# Side-chain replacements in a minibinder against a Streptomyces hydroxylacyl-CoA dehydrogenase

The target is a hydroxylacyl-CoA dehydrogenase from Streptomyces, and the sequence used here may be a single domain of it. The site consists of a proline-containing loop and an adjoining alanine-rich helix, with charged residues around the edges.

Target sequence: MAPPNAPRGHPVTSDSIAPVATPFETPFDTPDTAVDIALYHDIQQFYVRQMHAGDGGDFTAWAASFTEDAVFVSNGLPAPVAGRAAIDAATRAGAAARAERGATHRHVVTMLDVRPKGEHRAEARSYVLVVEAIRGGATTVHVSTVCEDRLVLREGRWLVEERRVTRDDRPKRTSA

Starting binder, 70 residues: SDEDDEEDEEDLEELLEALQFFLGVIKNMRKRLGDEEVKKLPDFRRFLRNFLAYLRRYEERRERRRARRQ

Predicted structure:
Amino acid sequence: MAPPNAPRGHPVTSDSIAPVATPFETPFDTPDTAVDIALYHDIQQFYVRQMHAGDGGDFTAWAASFTEDAVFVSNGLPAPVAGRAAIDAATRAGAAARAERGATHRHVVTMLDVRPKGEHRAEARSYVLVVEAIRGGATTVHVSTVCEDRLVLREGRWLVEERRVTRDDRPKRTSA
Amino acid sequence: SDEDDEEDEEDLEELLEALQFFLGVIKNMRKRLGDEEVKKLPDFRRFLRNFLAYLRRYEERRERRRARRQ
Repeated sequence: MAPPNAPRGHPVTSDSIAPVATPFETPFDTPDTAVDIALYHDIQQFYVRQMHAGDGGDFTAWAASFTEDAVFVSNGLPAPVAGRAAIDAATRAGAAARAERGATHRHVVTMLDVRPKGEHRAEARSYVLVVEAIRGGATTVHVSTVCEDRLVLREGRWLVEERRVTRDDRPKRTSA
Repeated sequence: SDEDDEEDEEDLEELLEALQFFLGVIKNMRKRLGDEEVKKLPDFRRFLRNFLAYLRRYEERRERRRARRQ
């Protein structure tokens, strides 16, 4: 096959320089897909590292993946958890309670949708399944959630600025 | 009635779970950071404020239910 800038299989016609078609043809045909692909990859890797840290007990790395003033909101929690220090404390408390009952959690992030929101910002929506394994016992899907994040890129690292988690087994949280 | 008793039991269970959550976070912050440093943290003050706000909302919901039953 010829080099990438040679004509092949997908010719660019003079119609490509014609006036822009209607707006409704654009998302599938828009040539910025490469930028969206790179962003998607980076955010997917971010979630991999974040969930490995939290599930694996590296709570310092977990907490560092949030901004200092981050807010974590969930219909599984009685109130928003505001600030990195409080998020860290909540995660550690949850882990201690699970250890007491012999439970291990794994967060499986799937169905990830990433949308750029200006310079160094993104929003992400995903399904997160929490698998629970009981020592000597059953392994189950403990909870099914939708996770919606506002993300910021600072000094080459993605951070969660706001996380909203909706558990499917609880009533929806009234907006505050 | 049995329906009122179930609502009251559910409300108590909700409160106990919320208390366990709030106190667990506070205990963890104190254990990790020490009492003197915890008192200085804006995050601790915000968390405490959220706890108090939860208690007020809980009380308000209880009052609304009591009024509805009248």

All structures and binding effects described here are computed, and none has been measured.

The binder's first and third helices face the target loop, Leu77 to Gly83, and the target helix that begins at Arg84. Each design is made from, and compared with, the best one so far, called the baseline.

## R46Q/Y54R

Both replacements lie in the binder's third helix, where Arg46 rests against target Ala82 and Tyr54 against target Pro78. Predicted binding is weaker. The model cannot place this design reliably, and the effects of the two changes cannot be separated.

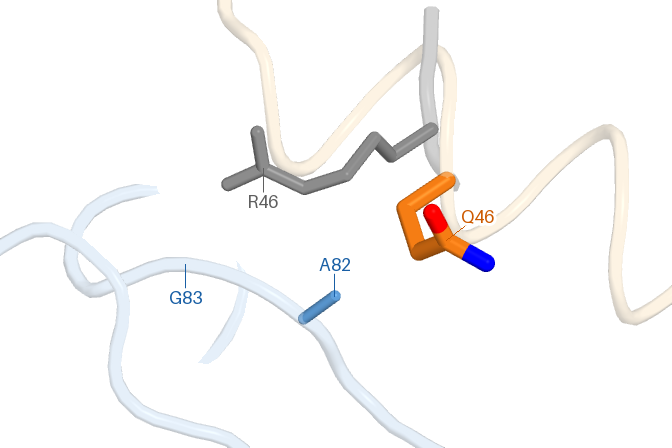
R46Q overlaid on the baseline pose near target Ala82 and Gly83, with the old side chain gray, the new one orange and target residues blue. Dashes in these pictures mark polar contacts in a single prediction; the discussion ignores those that don't recur across predictions.

## R46W

Binder Arg46, which lies on target Ala82, now changes alone, to tryptophan. The design ranks lower. Its position on the target is uncertain, but a rigid double ring may fit beside the loop less easily than flexible arginine.

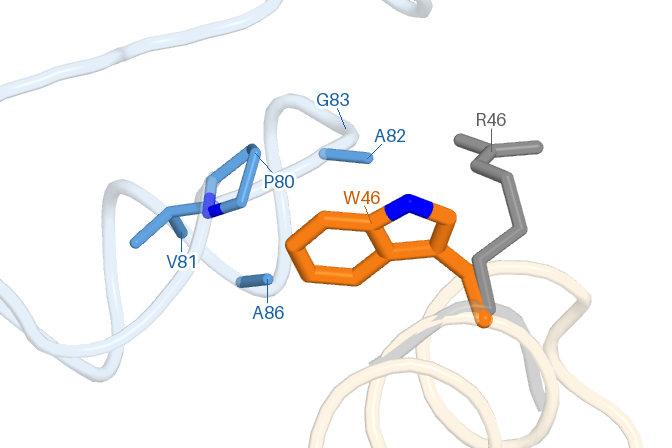
R46W overlaid on the baseline pose, beside target Pro80 to Gly83 and Ala86.

## A18V

Ala18, in the binder's first helix, touches target Pro78, and valine adds two methyl groups to it. The replacement is computed to be unfavorable. No dependable complex emerges; possibly the space is too tight for a branched side chain, and valine also suits helices less well than alanine.

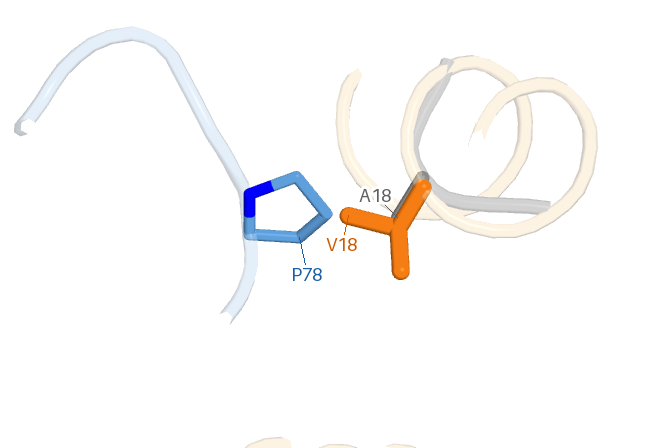
A18V superimposed on the baseline pose next to target Pro78.

## R57V

Binder Arg57, in the third helix, hydrogen-bonds to the backbone of target Pro78 but also sits near the like charge of target Arg173. With valine here, the design is predicted to bind worse and has no well-defined placement. Losing the hydrogen bond may cost more than relieving the repulsion gains.

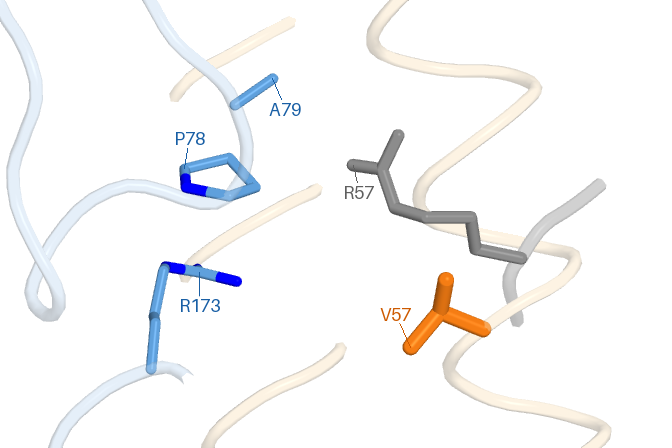
R57V with target Pro78, Ala79 and Arg173.

## F47K

Lysine replaces Phe47, a third-helix binder residue that only grazes target Ala86. The modelled interaction gets weaker, and the docking becomes uncertain. So slight a contact does not explain the result, though the ring may help hold the binder's own helices together.

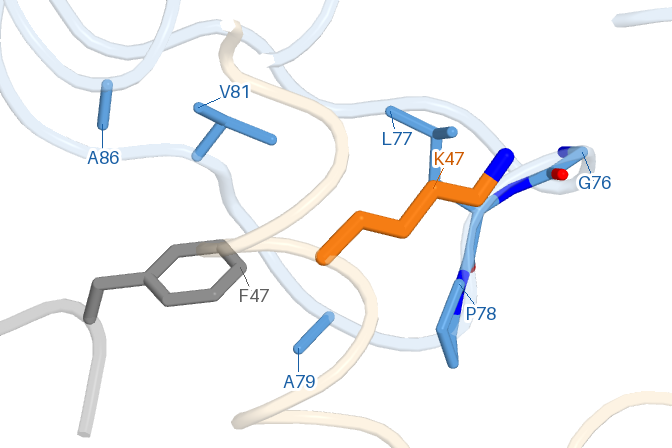
F47K overlaid on the baseline pose, with target Gly76 to Ala79, Val81 and Ala86.

## M29F

Met29, in the binder's first helix, lies against target Ala86 and here becomes phenylalanine. Predicted binding is stronger, and this design becomes the baseline.

Phe29 covers target Ala85, Ala86 and Ala89. Binder Val25 also reaches target Ala89 and binder Asn28 reaches target Ala93, while binder Arg57 loses its hydrogen bond. Alanines leave a helix face shallow and nonpolar, which probably suits a broad, flat ring.

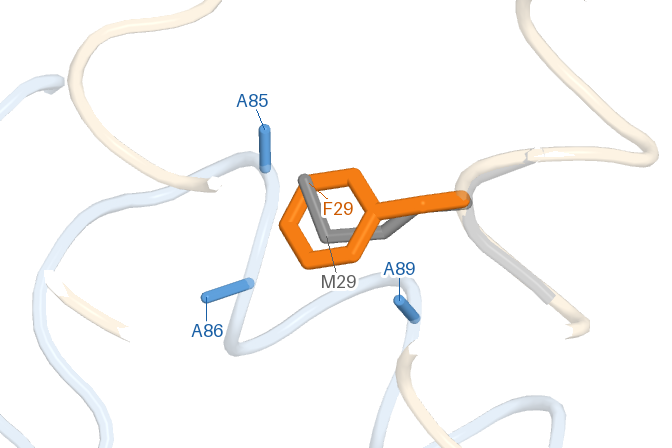
M29F beside target Ala85, Ala86 and Ala89.

## F22L

Binder Phe22 meets target Pro78 and Ala79 from the first helix. Changing it to leucine gives a design that ranks lower.

Leu22 makes no lasting contact with the target. Binder Phe21 picks up target Ala90 and binder Phe51 picks up target Pro78, but binder Val25 leaves target Ala89 and binder Asp43 loses its hydrogen bond to target Arg84. Leucine seems too short to reach the loop, and the rearrangement apparently does not compensate.

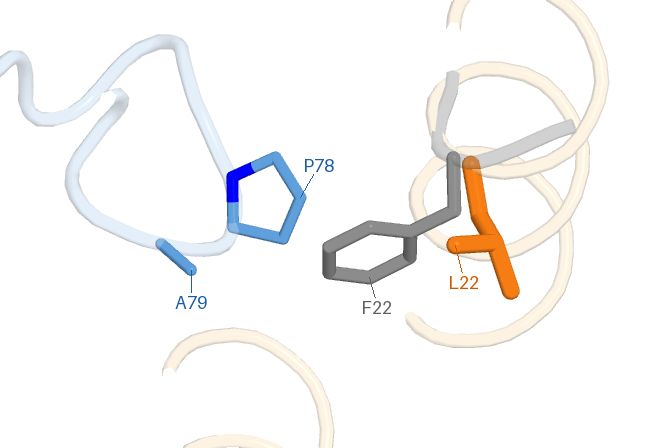
F22L next to target Pro78 and Ala79.

## N50K

Asn50, in the binder's third helix, hydrogen-bonds to the backbone of target Pro80. Lysine in its place is computed to be strongly unfavorable. The model settles on no trustworthy arrangement. A backbone hydrogen bond needs a particular distance and angle, which a longer, charged side chain probably fails to reproduce.

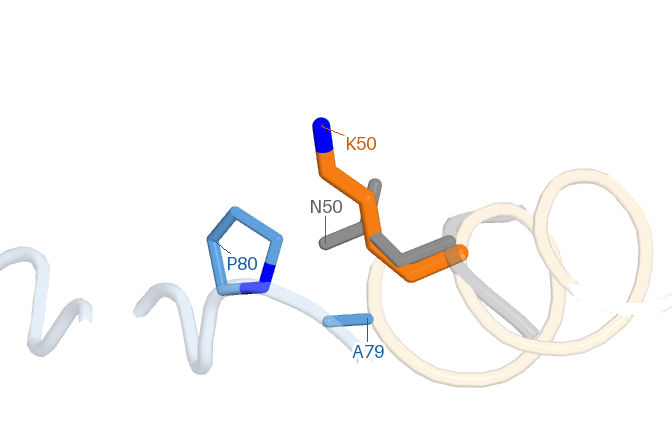
N50K with target Ala79 and Pro80.

## Y54V

Binder Tyr54, whose ring leans on target Pro78, becomes valine. Predicted binding is much weaker, with no reliable bound structure. Aromatic rings pack well against proline, and valine probably lacks the reach and flat face to substitute. The earlier design containing Y54R is consistent with this, although it carries a second change.

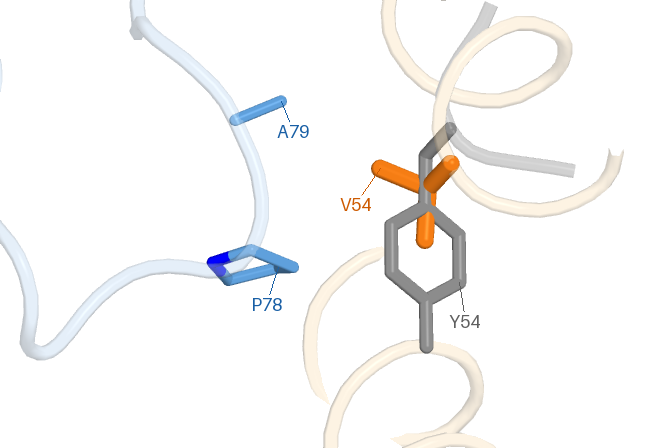
Y54V beside target Pro78 and Ala79.

## R32F

Arg32, in the binder's first helix, forms a salt bridge with target Asp88 while lying against the similarly charged target Arg92. With phenylalanine here, the design ranks about the same, and the baseline keeps arginine.

Phe32 only brushes target Arg92, and binder Lys40 gains contact with target Ala85. Removing an attraction and a repulsion together may roughly cancel out.

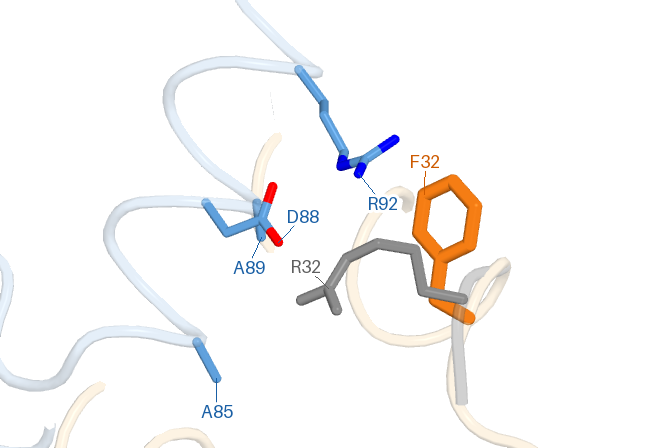
R32F with target Ala85, Asp88, Ala89 and Arg92.

## D43L

Binder Asp43, in the third helix, sits against target Gly83 and Ala85 and hydrogen-bonds to the backbone of target Arg84 and Ala85. When leucine takes its place, the modelled interaction gets much weaker.

The binder is no longer placed with confidence. Backbone NH groups at the start of a helix lack partners within it, and aspartate likely caps them on the target. Leucine has a similar shape but cannot accept hydrogen bonds.

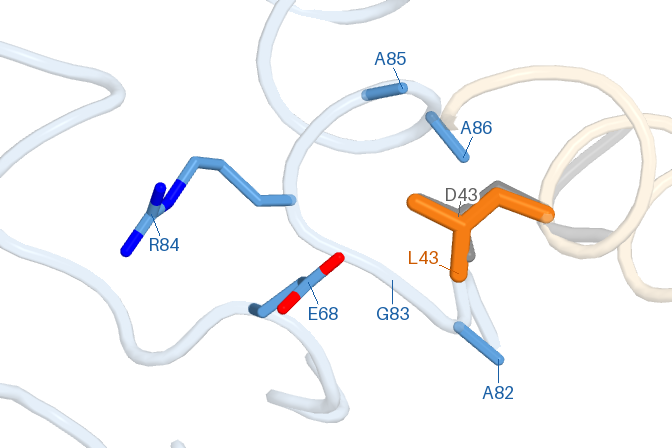
D43L overlaid on the baseline pose, with target Glu68 and Ala82 to Ala86.

## F21L

Phe21, in the binder's first helix, nestles against target Leu77, Pro78 and Val81. The leucine version is predicted to bind far worse, and its docking is unresolved. Since leucine is also hydrophobic, this patch appears to need the size or flatness of a ring.

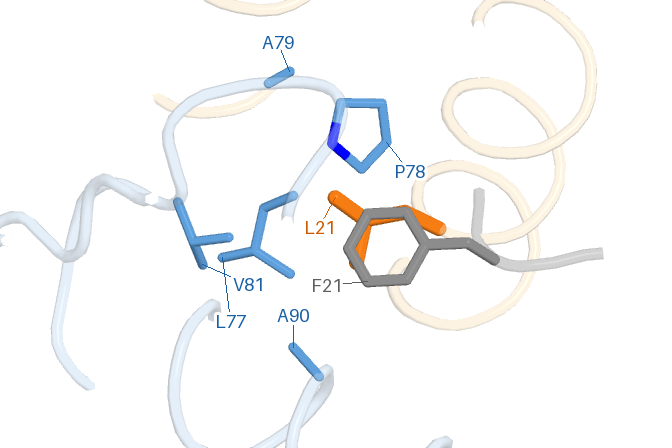
F21L among target Leu77, Pro78, Ala79, Val81 and Ala90.

## D43W

Binder Asp43, the hydrogen-bond partner of the target backbone at Arg84 and Ala85, now becomes tryptophan. This design ranks far lower and yields no convincing complex. Like leucine, tryptophan cannot stand in for the carboxylate, which suggests that nonpolar surface is no substitute for the helix cap.

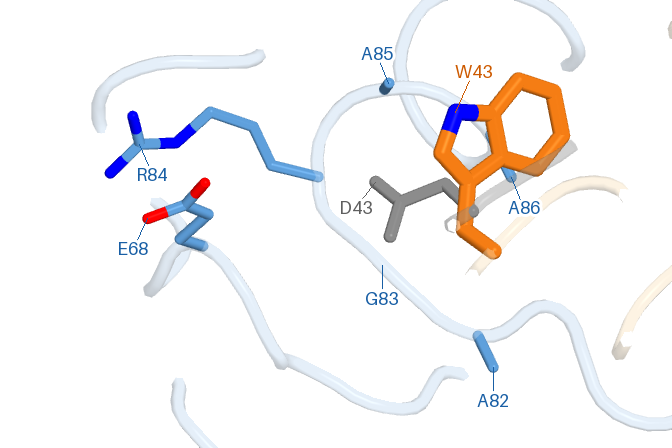
D43W with target Glu68 and Ala82 to Ala86.

## F21W/L33Y

Two positions in the binder's first helix change together: Phe21, which touches target Leu77, Pro78 and Val81, and Leu33, which has no consistent target contact. Predicted binding is much stronger, and both replacements join M29F in the baseline.

Trp21 keeps the same partners, and Tyr33 reaches target Ala85. The binder shifts, bringing its Phe51 onto target Pro78 and taking its Phe22 off the loop. A larger ring may fill the loop patch better while tyrosine extends the interface, but this design alone cannot divide the credit.

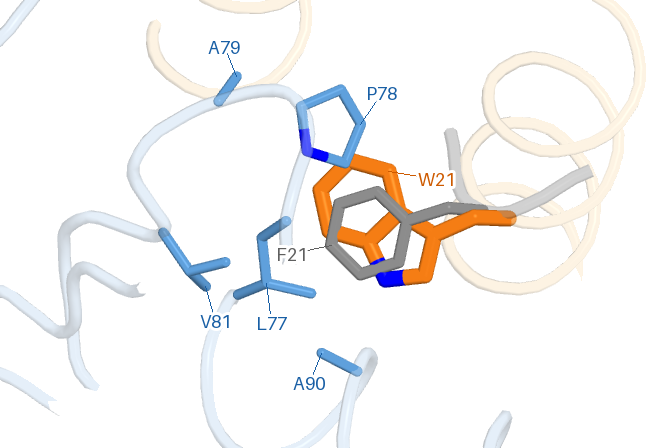
F21W among target Leu77, Pro78, Ala79, Val81 and Ala90.

## F51L

Binder Phe51, in the third helix and newly touching target Pro78, becomes leucine. Predicted binding is essentially unchanged, so Phe51 stays. Leu51 has no persistent target contact, but binder Phe22 returns to target Pro78 and Ala79. The two phenylalanines may be alternative ways of covering the loop.

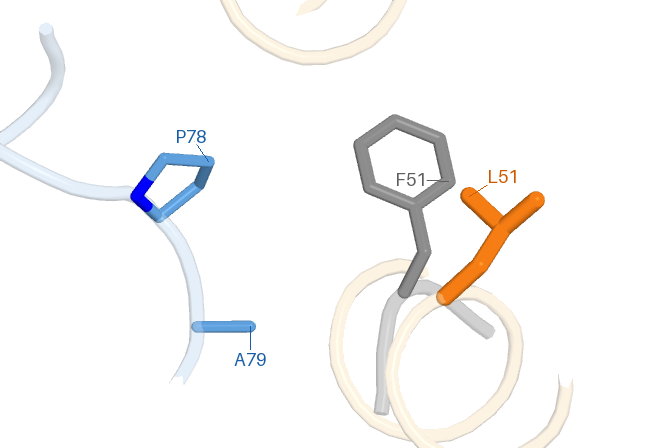
F51L near target Pro78 and Ala79.

## N28E

Asn28, in the binder's first helix, lies against target Ala89, Arg92 and Ala93. Glutamate here is computed to be favorable and is carried into the baseline.

Glu28 touches the same residues, while binder Arg32 stops packing against target Arg92. A negative charge near these arginines plausibly improves the electrostatics, although Glu28 forms no salt bridge in the model. Glutamate also favors helices more than asparagine does.

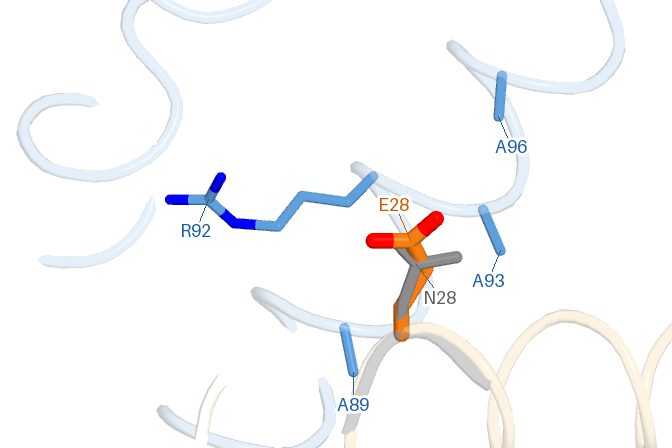
N28E with target Ala89, Arg92, Ala93 and Ala96.

## Y33L

Binder Tyr33, resting on target Ala85, reverts to leucine while Trp21 remains. The modelled interaction gets weaker, so the baseline retains tyrosine. Leu33 again fails to hold a contact with the target. This isolates a contribution from Tyr33, probably through its longer reach, without showing how much Trp21 adds.

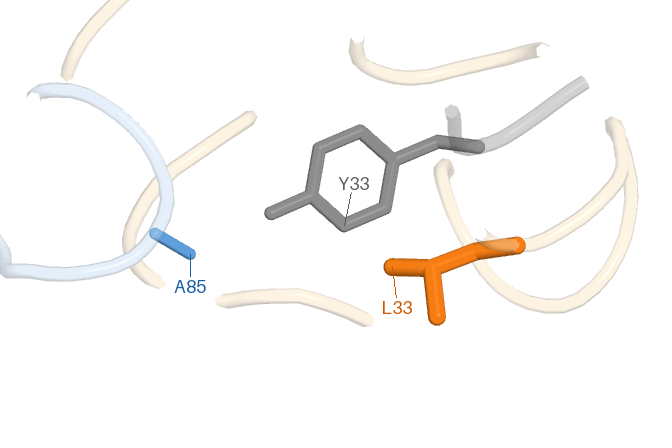
Y33L beside target Ala85.

## G24S/V25Q

In the binder's first helix, Gly24 lightly touches target Ala93, and Val25 sits on target Ala89 and Ala90. With serine and glutamine in their places, the design is predicted to bind much worse.

Ser24 still only skims target Ala93, and Gln25 keeps target Ala90 but loses Ala89. A polar amide on this nonpolar face is a plausible cause, though the serine may share responsibility.

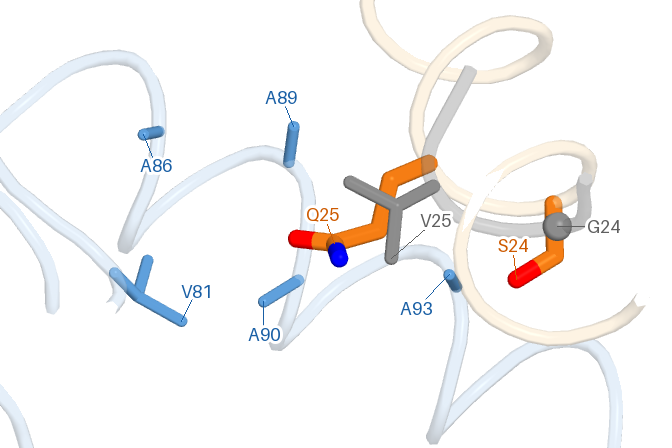
G24S/V25Q with target Val81, Ala86, Ala89, Ala90 and Ala93.

## The design with F21W/N28E/M29F/L33Y

The best design overall carries F21W/N28E/M29F/L33Y. It ranks far higher than the starting binder, and its interface is modelled with confidence. That model also shows a salt bridge from binder Glu17 to target Arg170, and binder Arg57 again hydrogen-bonds to the backbone of target Pro78.

Final sequence: SDEDDEEDEEDLEELLEALQWFLGVIKEFRKRYGDEEVKKLPDFRRFLRNFLAYLRRYEERRERRRARRQ

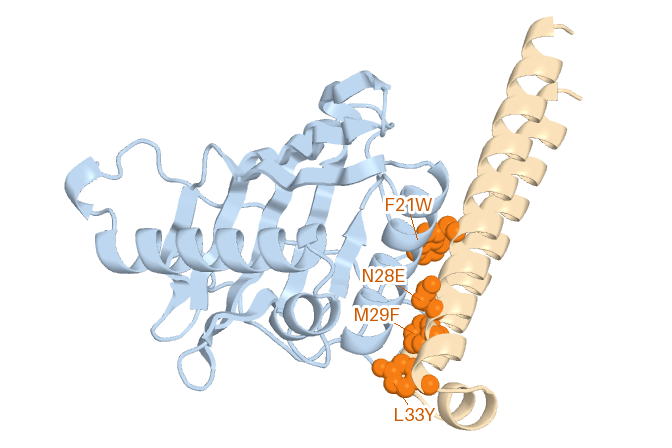
The whole final complex, with the target pale blue, the binder pale orange and the side chains that differ from the start as orange spheres.

## What this target wants from a binder

Around the target loop at Pro78, the predictions favor aromatic rings: tryptophan at binder position 21, tyrosine at 54, and a phenylalanine reaching the loop from 22 or 51. Along the alanine face of the target helix, they favor binder Phe29 and Tyr33, with compact, nonpolar Val25 alongside.

The favored polar contacts are mostly to the target's backbone, from binder Asp43 at the start of the target helix and from binder Asn50 and Arg57 along the loop. Binder Glu28 is preferred to asparagine near target Arg92, while binder position 32 tolerates either arginine or phenylalanine.

The predictions most strongly disfavor hydrophobic replacements of binder Asp43, lysine at 50, smaller aliphatic side chains at 21 or 54, and the paired polar changes at 24 and 25. They also weigh against valine at binder positions 18 or 57, leucine at 22 or 33, tryptophan at 46 and lysine at 47.